Student: The part of this target that stands out is a pair of tryptophans, close together in the sequence and both within reach of the binder. The target is a bacterial DUF3892 domain-containing protein, and the binder is a nanobody. These are the two chains at the outset.

Target sequence: MADVQVTCINKRDRNSTHEGITHLGNPNSANGGWKWTRAQVIASIEAKDNTFYTMVNGNRGNIGVVDGPNGKYVRTYADGKWNDNLLALPECS

Starting binder sequence: QVQLVESGGGLVQAGGSLRLSCAASGFTRPSGLRYWYRQAPGKEREWVAAIILSTGSAEYADSVKGRFTISRDNAKNTVYLQMNSLKPEDTAVYYCYVFQGNQYWGQGTQVTVSA

Predicted structure:
């Protein structure tokens, strides 16, 4: 299972929370830039093809799947607690 | 080394059918997902279909639902795209794709649908 860094997100609008994240990506990945829909990232995690993470100010955040009332979405967690590090990432082009 | 090899492309009249194949080799761990993408001239590469290899569960882009069927043969490590009721707008290079740590693209197979 390969570990993949996410460095950018897209949201429905600038005020969206985690439920509004629509895409995750990394334009500078060593084997070529990528941008996936939230659904593609969730499917990859659930199929155990990849794990995904962020690095914000030197701190690793793991990306997990949350089964929310309006459907599944993604959020970072560290030390057993959810956090907002995904929302700190710049917008994907 | 990881390889994805597409085959089965060609020239077909509108309303016709084609079956594409993608054979995979060289992965140290079997991927759980396989994808088809396509790229028409002057357009961005677009997702077409995906399959979960363990269950055979499939998803499709709206533009191909009801016309295309993705399937797999796990013994041959091969996925297929059965394309029916082809339209000129289906003309593209079709790519097999895996994302497992890295992105892996096949070389592509040309599909041309004439009016």
């Amino acid at each position: 299972m390969a570990d993949v860094q996410v460095t950018c997100i897209n949201k429905r609008d600038r005020n969206s929370t985690h439920e509004g994240i629509t895409h995750l990506g990394n334009p500078n990945s060593a084997n070529g830039g990528w941008k996936w829909t939230r659904a593609q990232v969730i499917a990859s995690i659930e199929a155990k093809d990849n794990t995904f993470y962020t690095m914000v100010n030197g701190n690793r955040g793991n990306i997990g799947v949350v089964d929310g009332p309006n459907g599944k979405y993604v959020r970072t967690y560290a030390d057993g607690k959810w956090n907002d590090n995904l929302l700190a990432l710049p917008e994907c082009s | 080394q990881v390889q994805l090899v597409e085959s089965g492309g060609g020239l077909v009249q509108a309303g016709g059918s084609l079956r594409l194949s993608c054979a995979a080799s060289g992965f140290t761990r079997p991927s759980g997902l396989r994808y088809w993408y396509r790229q028409a001239p002057g357009k961005e590469r677009e997702w077409v279909a995906a399959i979960i290899l363990s269950t055979g569960s499939a998803e499709y882009a709206d533009s191909v639902k009801g016309r295309f069927t993705i399937s797999r043969d796990n013994a041959k490590n091969t996925v297929y795209l059965q394309m029916n009721s082809l339209k000129p707008e289906d003309t593209a290079v079709y790519y097999c794709y895996v994302f497992q740590g890295n992105q892996y693209w096949g070389q592509g197979t040309q599909v041309t649908v004439s009016a």

Which residues meet at the interface?

Tutor: Numbering runs straight along each chain, so it won't match standard antibody schemes. The target's W34 and W36 lie on a strand, near V4 and N50. Beside them are a helix carrying Q40, A43, S44 and A47, and loops with M1, N31, G32, G33 and D49. From the binder's CDR3, F99 packs against V4, W34 and W36, Y97 packs on W36 and hydrogen-bonds to it, and Q103 bonds to the backbone of G32 and G33. From CDR1, L33 sits on A43, S44 and A47, and Y35 rests on W36. The structures are computed, and so are the outcomes, which come from comparing modelled interfaces; nothing here is measured, and whether any version really binds is unknown.

Student: True or false: Y97K would boost the binder's affinity for the target.

Tutor: False; predicted affinity goes down, by a large margin. Y97 is the CDR3 tyrosine that both packs on the target's W36 and hydrogen-bonds to it. With K97, the model settles on no clear placement, so there are no new contacts to read. A likely reason is that lysine has no aromatic ring to set against a tryptophan. The starting design remains the running best.

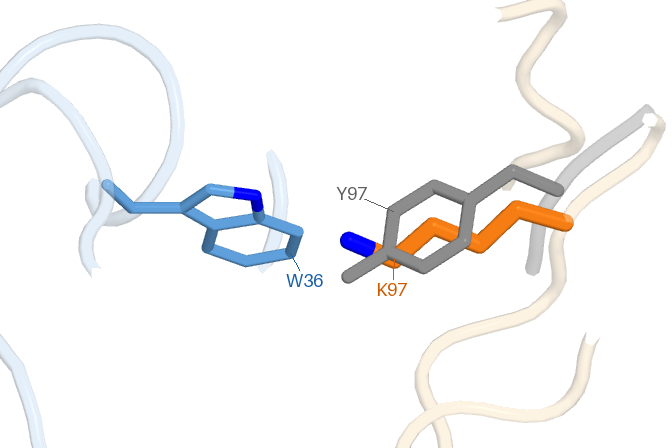
Y97K in close-up, with the old side chain in gray, the new one in orange and the target's W36 in blue. In every panel, a dashed line is a polar contact in that particular model; the discussion ignores those that don't recur across predictions.

Student: For binding to the target, is the R29D variant an upgrade or a downgrade?

Tutor: A downgrade, the predictions say, though not among the most severe. R29, in CDR1, only grazes the target's M1. D29 does gain a hydrogen bond to the backbone of M1. Over in CDR3, N102 loses its bond to the target's N31, while the backbone of Q103 picks one up to the same residue. That is a mixed ledger, and it doesn't really explain the decline. R29 stays.

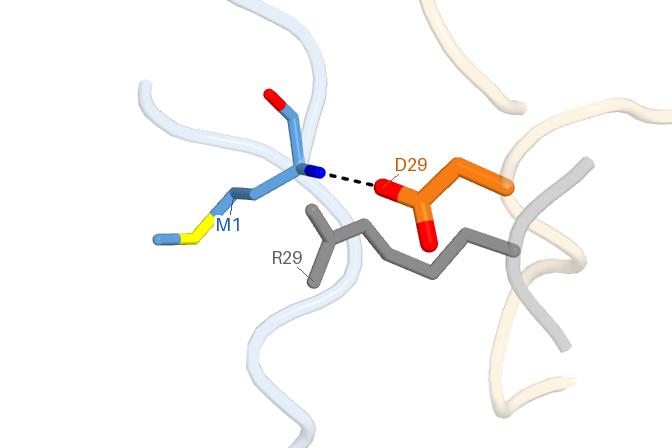
R29D in close-up beside the target's M1.

Student: Does G32F improve the affinity of this binder for the target?

Tutor: Yes, predicted affinity improves. G32 is a CDR1 glycine whose backbone hydrogen-bonds to the target's D49. F32 keeps that bond and adds a side chain that packs on A47 and D49, while F99 also comes to touch N50. The gain plausibly comes from the extra nonpolar surface, since glycine has no side chain to offer. F32 is carried forward in the new running best.

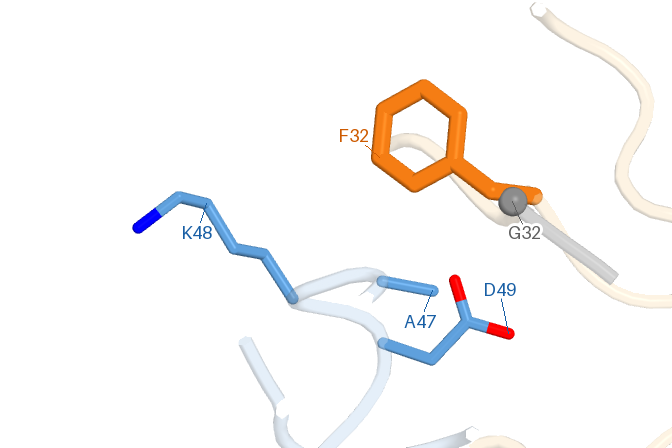
G32F in close-up with the target's A47, K48 and D49.

Student: Does Q103Y make this binder a weaker binder of the target?

Tutor: Yes, much weaker by prediction. In the running best, the side chain of Q103, in CDR3, hydrogen-bonds to the backbone of the target's G33 and packs on W34. Y103 has no position the model is sure of. Tyrosine is bulkier and lacks glutamine's amide, which may be why it can't stand in here. Q103 is kept.

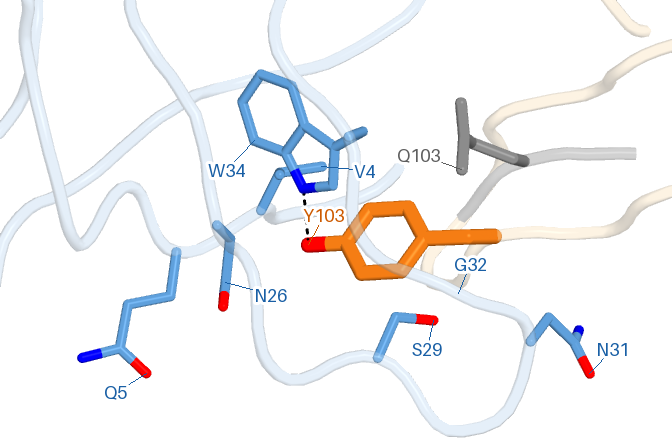
Q103Y in close-up, with the target's V4, Q5, N26, S29, N31, G32 and W34.

Student: Does the double replacement L33M/F99N hurt the binder's binding?

Tutor: Yes, it is expected to hurt binding badly. L33, in CDR1, packs on the target's A43, S44 and A47, and its backbone bonds to D49. F99, in CDR3, packs on V4, W34, W36 and N50, with a backbone bond to N50. Neither new residue is placed reliably. Asparagine is small and polar, a poor match for the nonpolar surroundings of F99, but this trial can't divide the blame between the two. Neither replacement is kept.

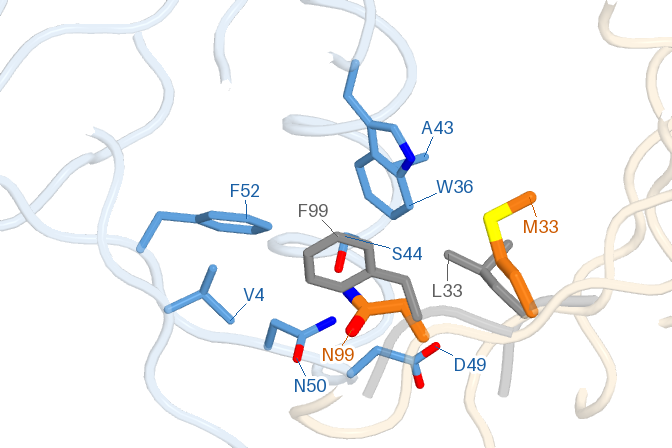
L33M/F99N laid onto the earlier design's pose, with the target's V4, W36, A43, S44, D49, N50 and F52.

Student: True or false: F32N/L33V would boost the binder's affinity for the target.

Tutor: False; predicted affinity goes down, a clear loss. Both residues are in CDR1, and both keep their backbone bonds to the target's D49. N32 gives up the packing that F32 had on A47 and D49, but its side chain bonds to the backbone of A47. V33 loses all of L33's packing on A43, S44 and A47. Valine is shorter than leucine, which may account for that, though the two changes came together and the drop belongs to the pair. F32 and L33 remain.

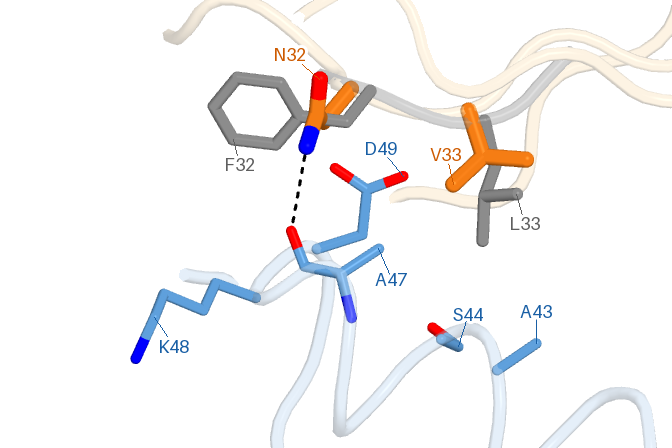
F32N/L33V in close-up with the target's A43, S44, A47, K48 and D49.

Student: For binding to the target, is the F99I variant an upgrade or a downgrade?

Tutor: A downgrade, and a large one in the predictions. F99 is the CDR3 phenylalanine set against the target's V4, W34, W36 and N50. I99 is just as nonpolar, yet the model can't place it with any certainty. What isoleucine lacks is the flat aromatic ring, so the ring itself probably matters beside the tryptophans. F99 stays.

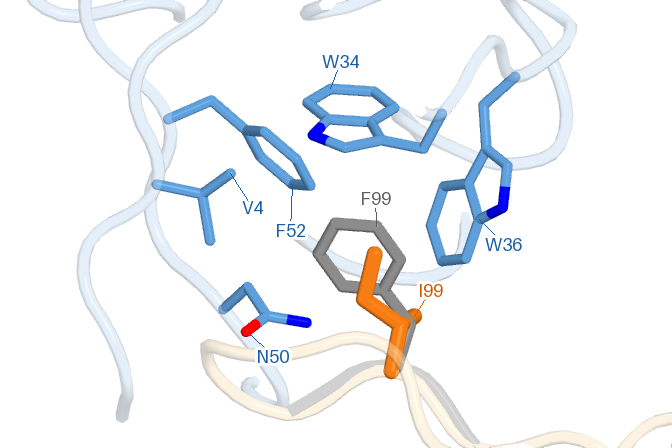
F99I laid onto the earlier design's pose, with the target's V4, W34, W36, N50 and F52.

Student: Then tell me whether F99Y improves the affinity of this binder for the target.

Tutor: No, predicted affinity drops, again by a lot. Y99 keeps an aromatic ring where F99 packs on the target's V4, W34, W36 and N50, but its modelled position is too uncertain to interpret. The only difference is an added hydroxyl, so a polar group may be unwelcome in that mostly nonpolar spot. The running best still has F99.

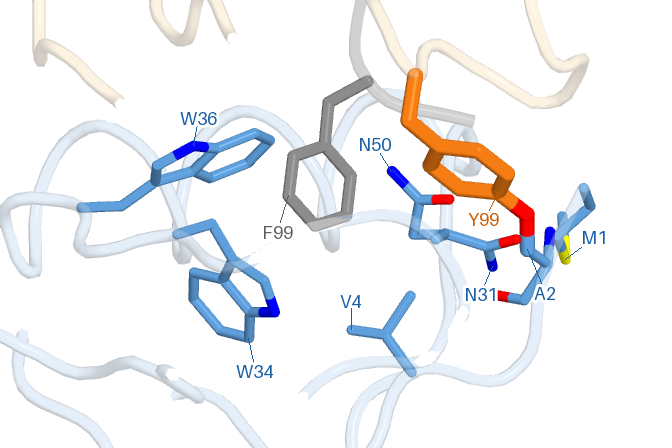
F99Y in close-up with the target's M1, A2, V4, N31, W34, W36 and N50.

Student: Does Y104D make this binder a weaker binder of the target?

Tutor: Yes, far weaker in the model's estimate. Y104 is near the end of CDR3 and has only a marginal touch with the target's N31. D104 comes without a dependable placement. So little contact was there to lose that the interface doesn't explain so large a fall. Y104 is retained.

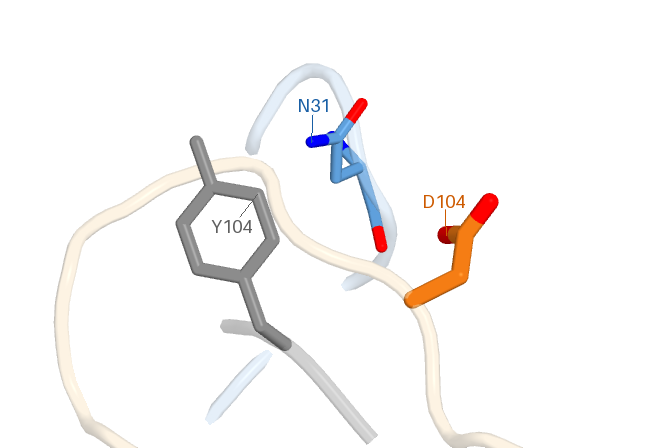
Y104D laid onto the earlier design's pose, beside the target's N31.

Student: Does F32G/F99R hurt the binder's binding?

Tutor: Yes, it is predicted to hurt binding severely. G32 restores the starting residue and removes the side chain that packs on the target's A47 and D49. R99 puts a long, charged side chain where F99 met V4, W34, W36 and N50. Neither can be located with confidence. A positive charge seems ill suited to that nonpolar spot, though the trial doesn't separate the two effects. F32 and F99 both stay.

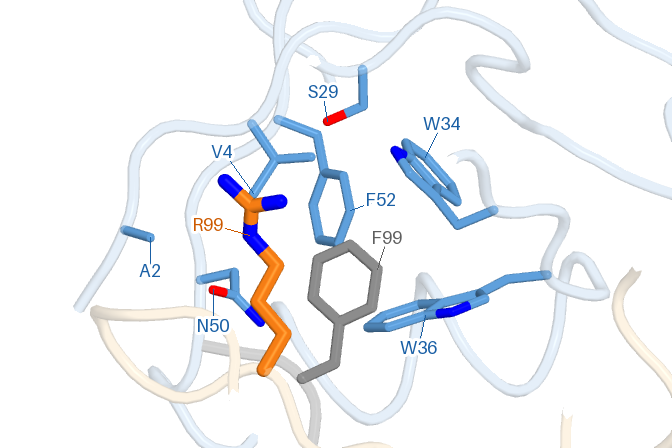
F99R, from the F32G/F99R trial, with the target's A2, V4, S29, W34, W36, N50 and F52.

Student: True or false: L33F would boost the binder's affinity for the target.

Tutor: False; predicted affinity goes down sharply. F33 still packs on the target's A43 and A47 and adds D49, but it loses S44 and, more notably, the backbone bond to D49 that L33 makes. F99 also gains contact with F52. Phenylalanine's greater bulk may be what costs the backbone bond. L33 is kept.

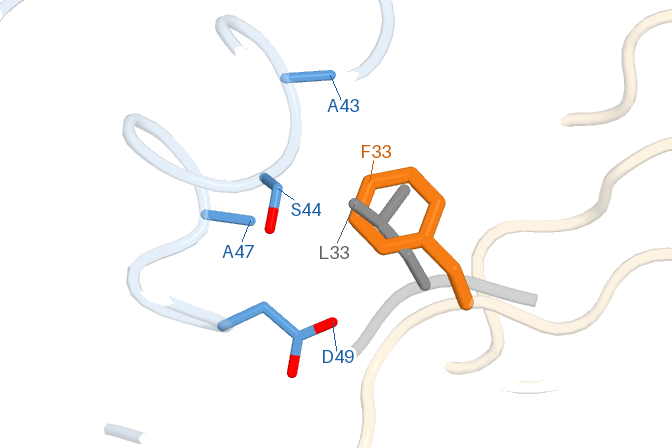
L33F in close-up with the target's A43, S44, A47 and D49.

Student: For binding to the target, is the Y35E variant an upgrade or a downgrade?

Tutor: A downgrade, by a plain margin in the predictions. Y35, in CDR1, packs on the target's W36. E35 leaves that tryptophan and hydrogen-bonds to Q40 instead, while the neighboring L33 loses its packing on A47. Glutamate has no ring to offer W36, and the new bond apparently doesn't make up for it. Y35 remains.

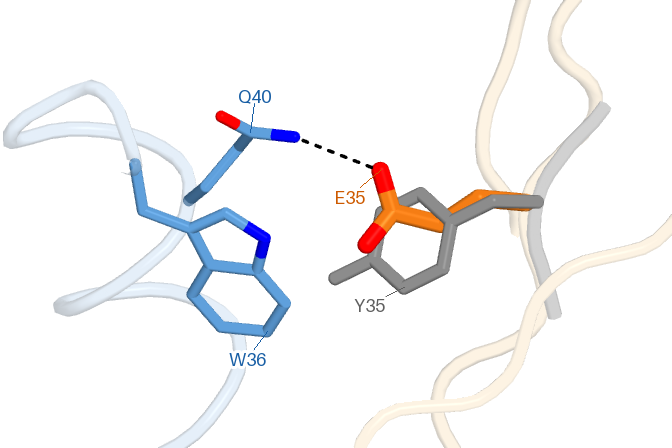
Y35E in close-up with the target's W36 and Q40.

Student: Does Q100R/N102L improve the affinity of this binder for the target?

Tutor: Yes, predicted affinity improves clearly. Both residues are in CDR3. Q100 hardly meets the target's A2 and N50, whereas R100 packs on M1 and D49 and hydrogen-bonds to the backbone of D49. L102 packs on N31, just as N102 did. Two contacts are given up, F32 with D49 and F99 with N50. Arginine's positive charge plausibly suits the acidic D49, but the pair was tried together, so L102 may share the credit. Both join F32 in the new running best.

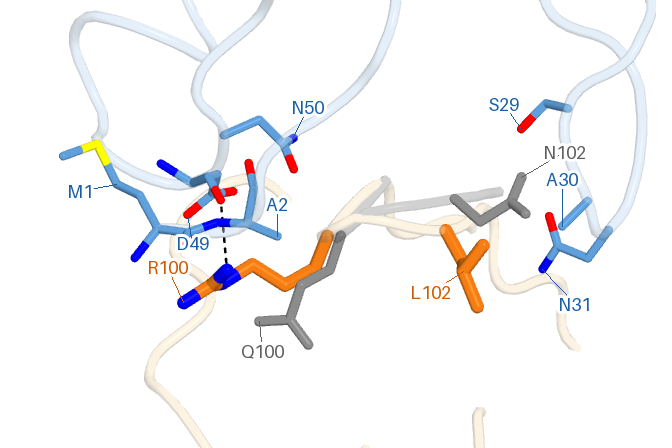
Q100R/N102L in close-up with the target's M1, A2, S29, A30, N31, D49 and N50.

Student: Does L33E make this binder a weaker binder of the target?

Tutor: Yes, much weaker, as modelled. E33 loses the packing on the target's A43, S44 and A47 and the backbone bond to D49, and ends up merely near K35. The damage spreads: Y35 and Y97 no longer pack on W36, and Y37, a framework residue, loses its hydrogen bond to Q40. A charged side chain is a likely misfit against alanines. L33 stays.

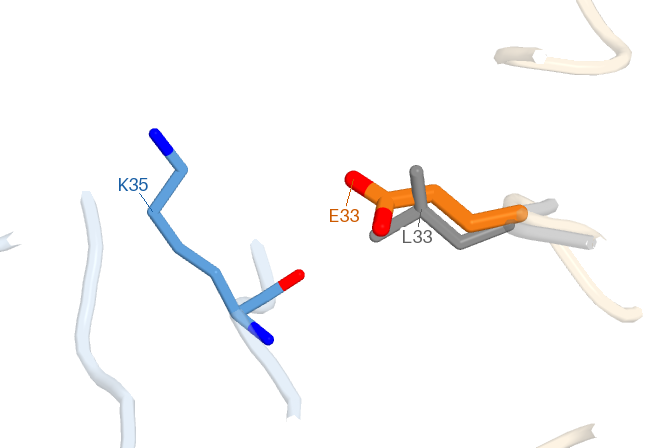
L33E in close-up beside the target's K35, with the old binder laid onto the new pose.

Student: Does L33Q/R100K hurt the binder's binding?

Tutor: Yes, the predictions have it hurting binding heavily. Q33 keeps the backbone bond to the target's D49 and some packing on A47, but loses A43 and S44. K100 is positively charged like R100, yet it only skims A2, D49 and N50, without R100's bond to the backbone of D49. F32 regains contact with D49. Glutamine's polarity may suit the alanines poorly, but the two replacements can't be judged apart. L33 and R100 are kept.

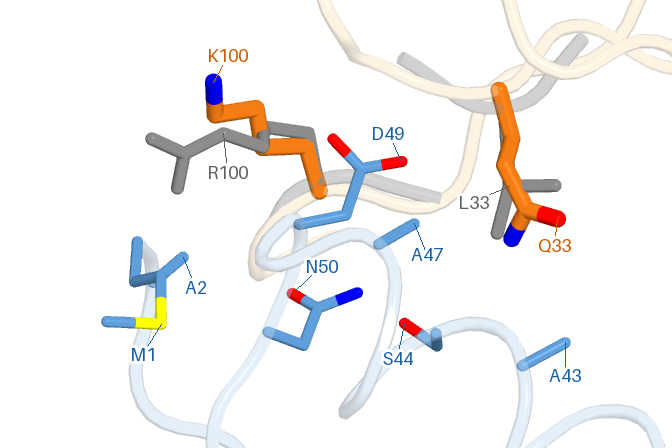
L33Q/R100K in close-up with the target's M1, A2, A43, S44, A47, D49 and N50.

Student: True or false: Y97I/L102R would boost the binder's affinity for the target.

Tutor: False; predicted affinity goes down, and steeply. I97 makes no lasting contact, so both the packing on the target's W36 and the bond to it vanish. R102 still packs on N31. Elsewhere, S31 gains a bond to D49, while L33 loses A47, Y37 loses its bond to Q40 and R100 loses M1. Isoleucine, like the lysine tried earlier at 97, has no ring for W36, though R102 could also contribute. Y97 and L102 stay.

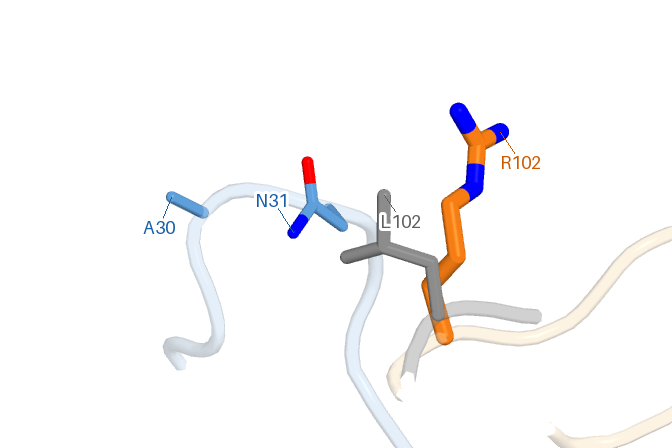
L102R, from the Y97I/L102R trial, with the target's A30 and N31.

Student: For binding to the target, is the F32A/L33I/T55D variant an upgrade or a downgrade?

Tutor: An upgrade, by a clear predicted margin. A32 still packs on the target's A47, and I33 on A43 and A47, though not S44; both keep their backbone bonds to D49. D55, in CDR2, has no lasting contact with the target, and neither did T55. Y37 gains a bond to W36, Y97 loses its own, and R100 loses M1 and its bond to the backbone of D49. On balance, the contacts don't explain the gain, and no one replacement can claim it. All three are carried forward.

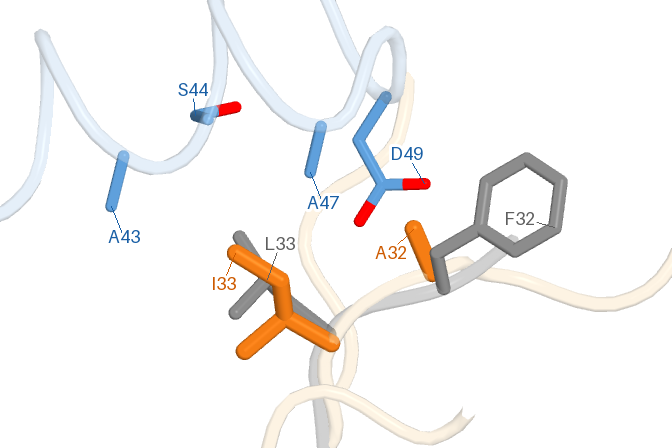
F32A/L33I in close-up, from the F32A/L33I/T55D trial, with the target's A43, S44, A47 and D49.

Student: So where does the binder end up?

Tutor: This last running best is the best overall. Against the starting design it carries G32A, L33I, T55D, Q100R and N102L, and it is predicted to bind far better.

Final binder sequence: QVQLVESGGGLVQAGGSLRLSCAASGFTRPSAIRYWYRQAPGKEREWVAAIILSDGSAEYADSVKGRFTISRDNAKNTVYLQMNSLKPEDTAVYYCYVFRGLQYWGQGTQVTVSA

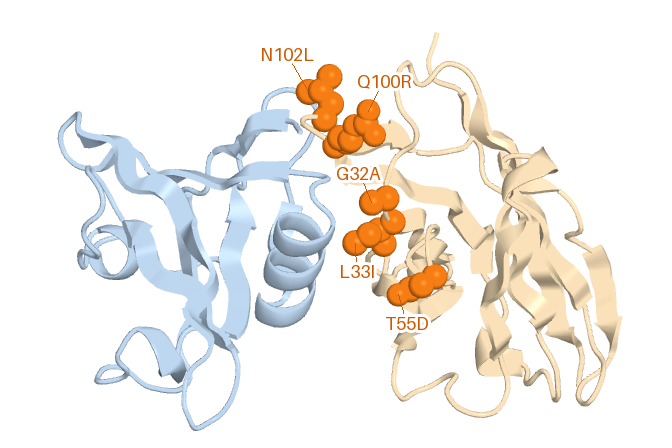
The whole final complex, target in pale blue and binder in pale orange, with the side chains that differ from the start as orange spheres.

Student: What does this target want from a binder?

Tutor: Above all, the predictions favor aromatic rings for the tryptophans. At 99 they favor phenylalanine: isoleucine and tyrosine each fail alone, and asparagine and arginine fail in pairs. Tyrosine is favored at 97 and 35, where it packs on W36; lysine at 97 and glutamate at 35 both cost affinity.

Facing A43 and A47, position 33 favors leucine or isoleucine, with the backbone bond to D49 intact. Phenylalanine and glutamate are poor there, and valine, methionine and glutamine did badly in company with other changes. Position 32 is more flexible: phenylalanine beats glycine, and alanine does well as part of a triple replacement.

At 103, keep glutamine, whose side chain reaches the backbone of the glycine loop. Near D49, arginine at 100 looks useful, though it arrived with leucine at 102, and lysine in its place did poorly alongside another change. Two cautions rest on outcomes that the contacts leave unexplained: avoid aspartate at 29 and at 104. In short, the predictions favor rings on the tryptophans, a compact branched nonpolar side chain on the alanines, and no charge in either place.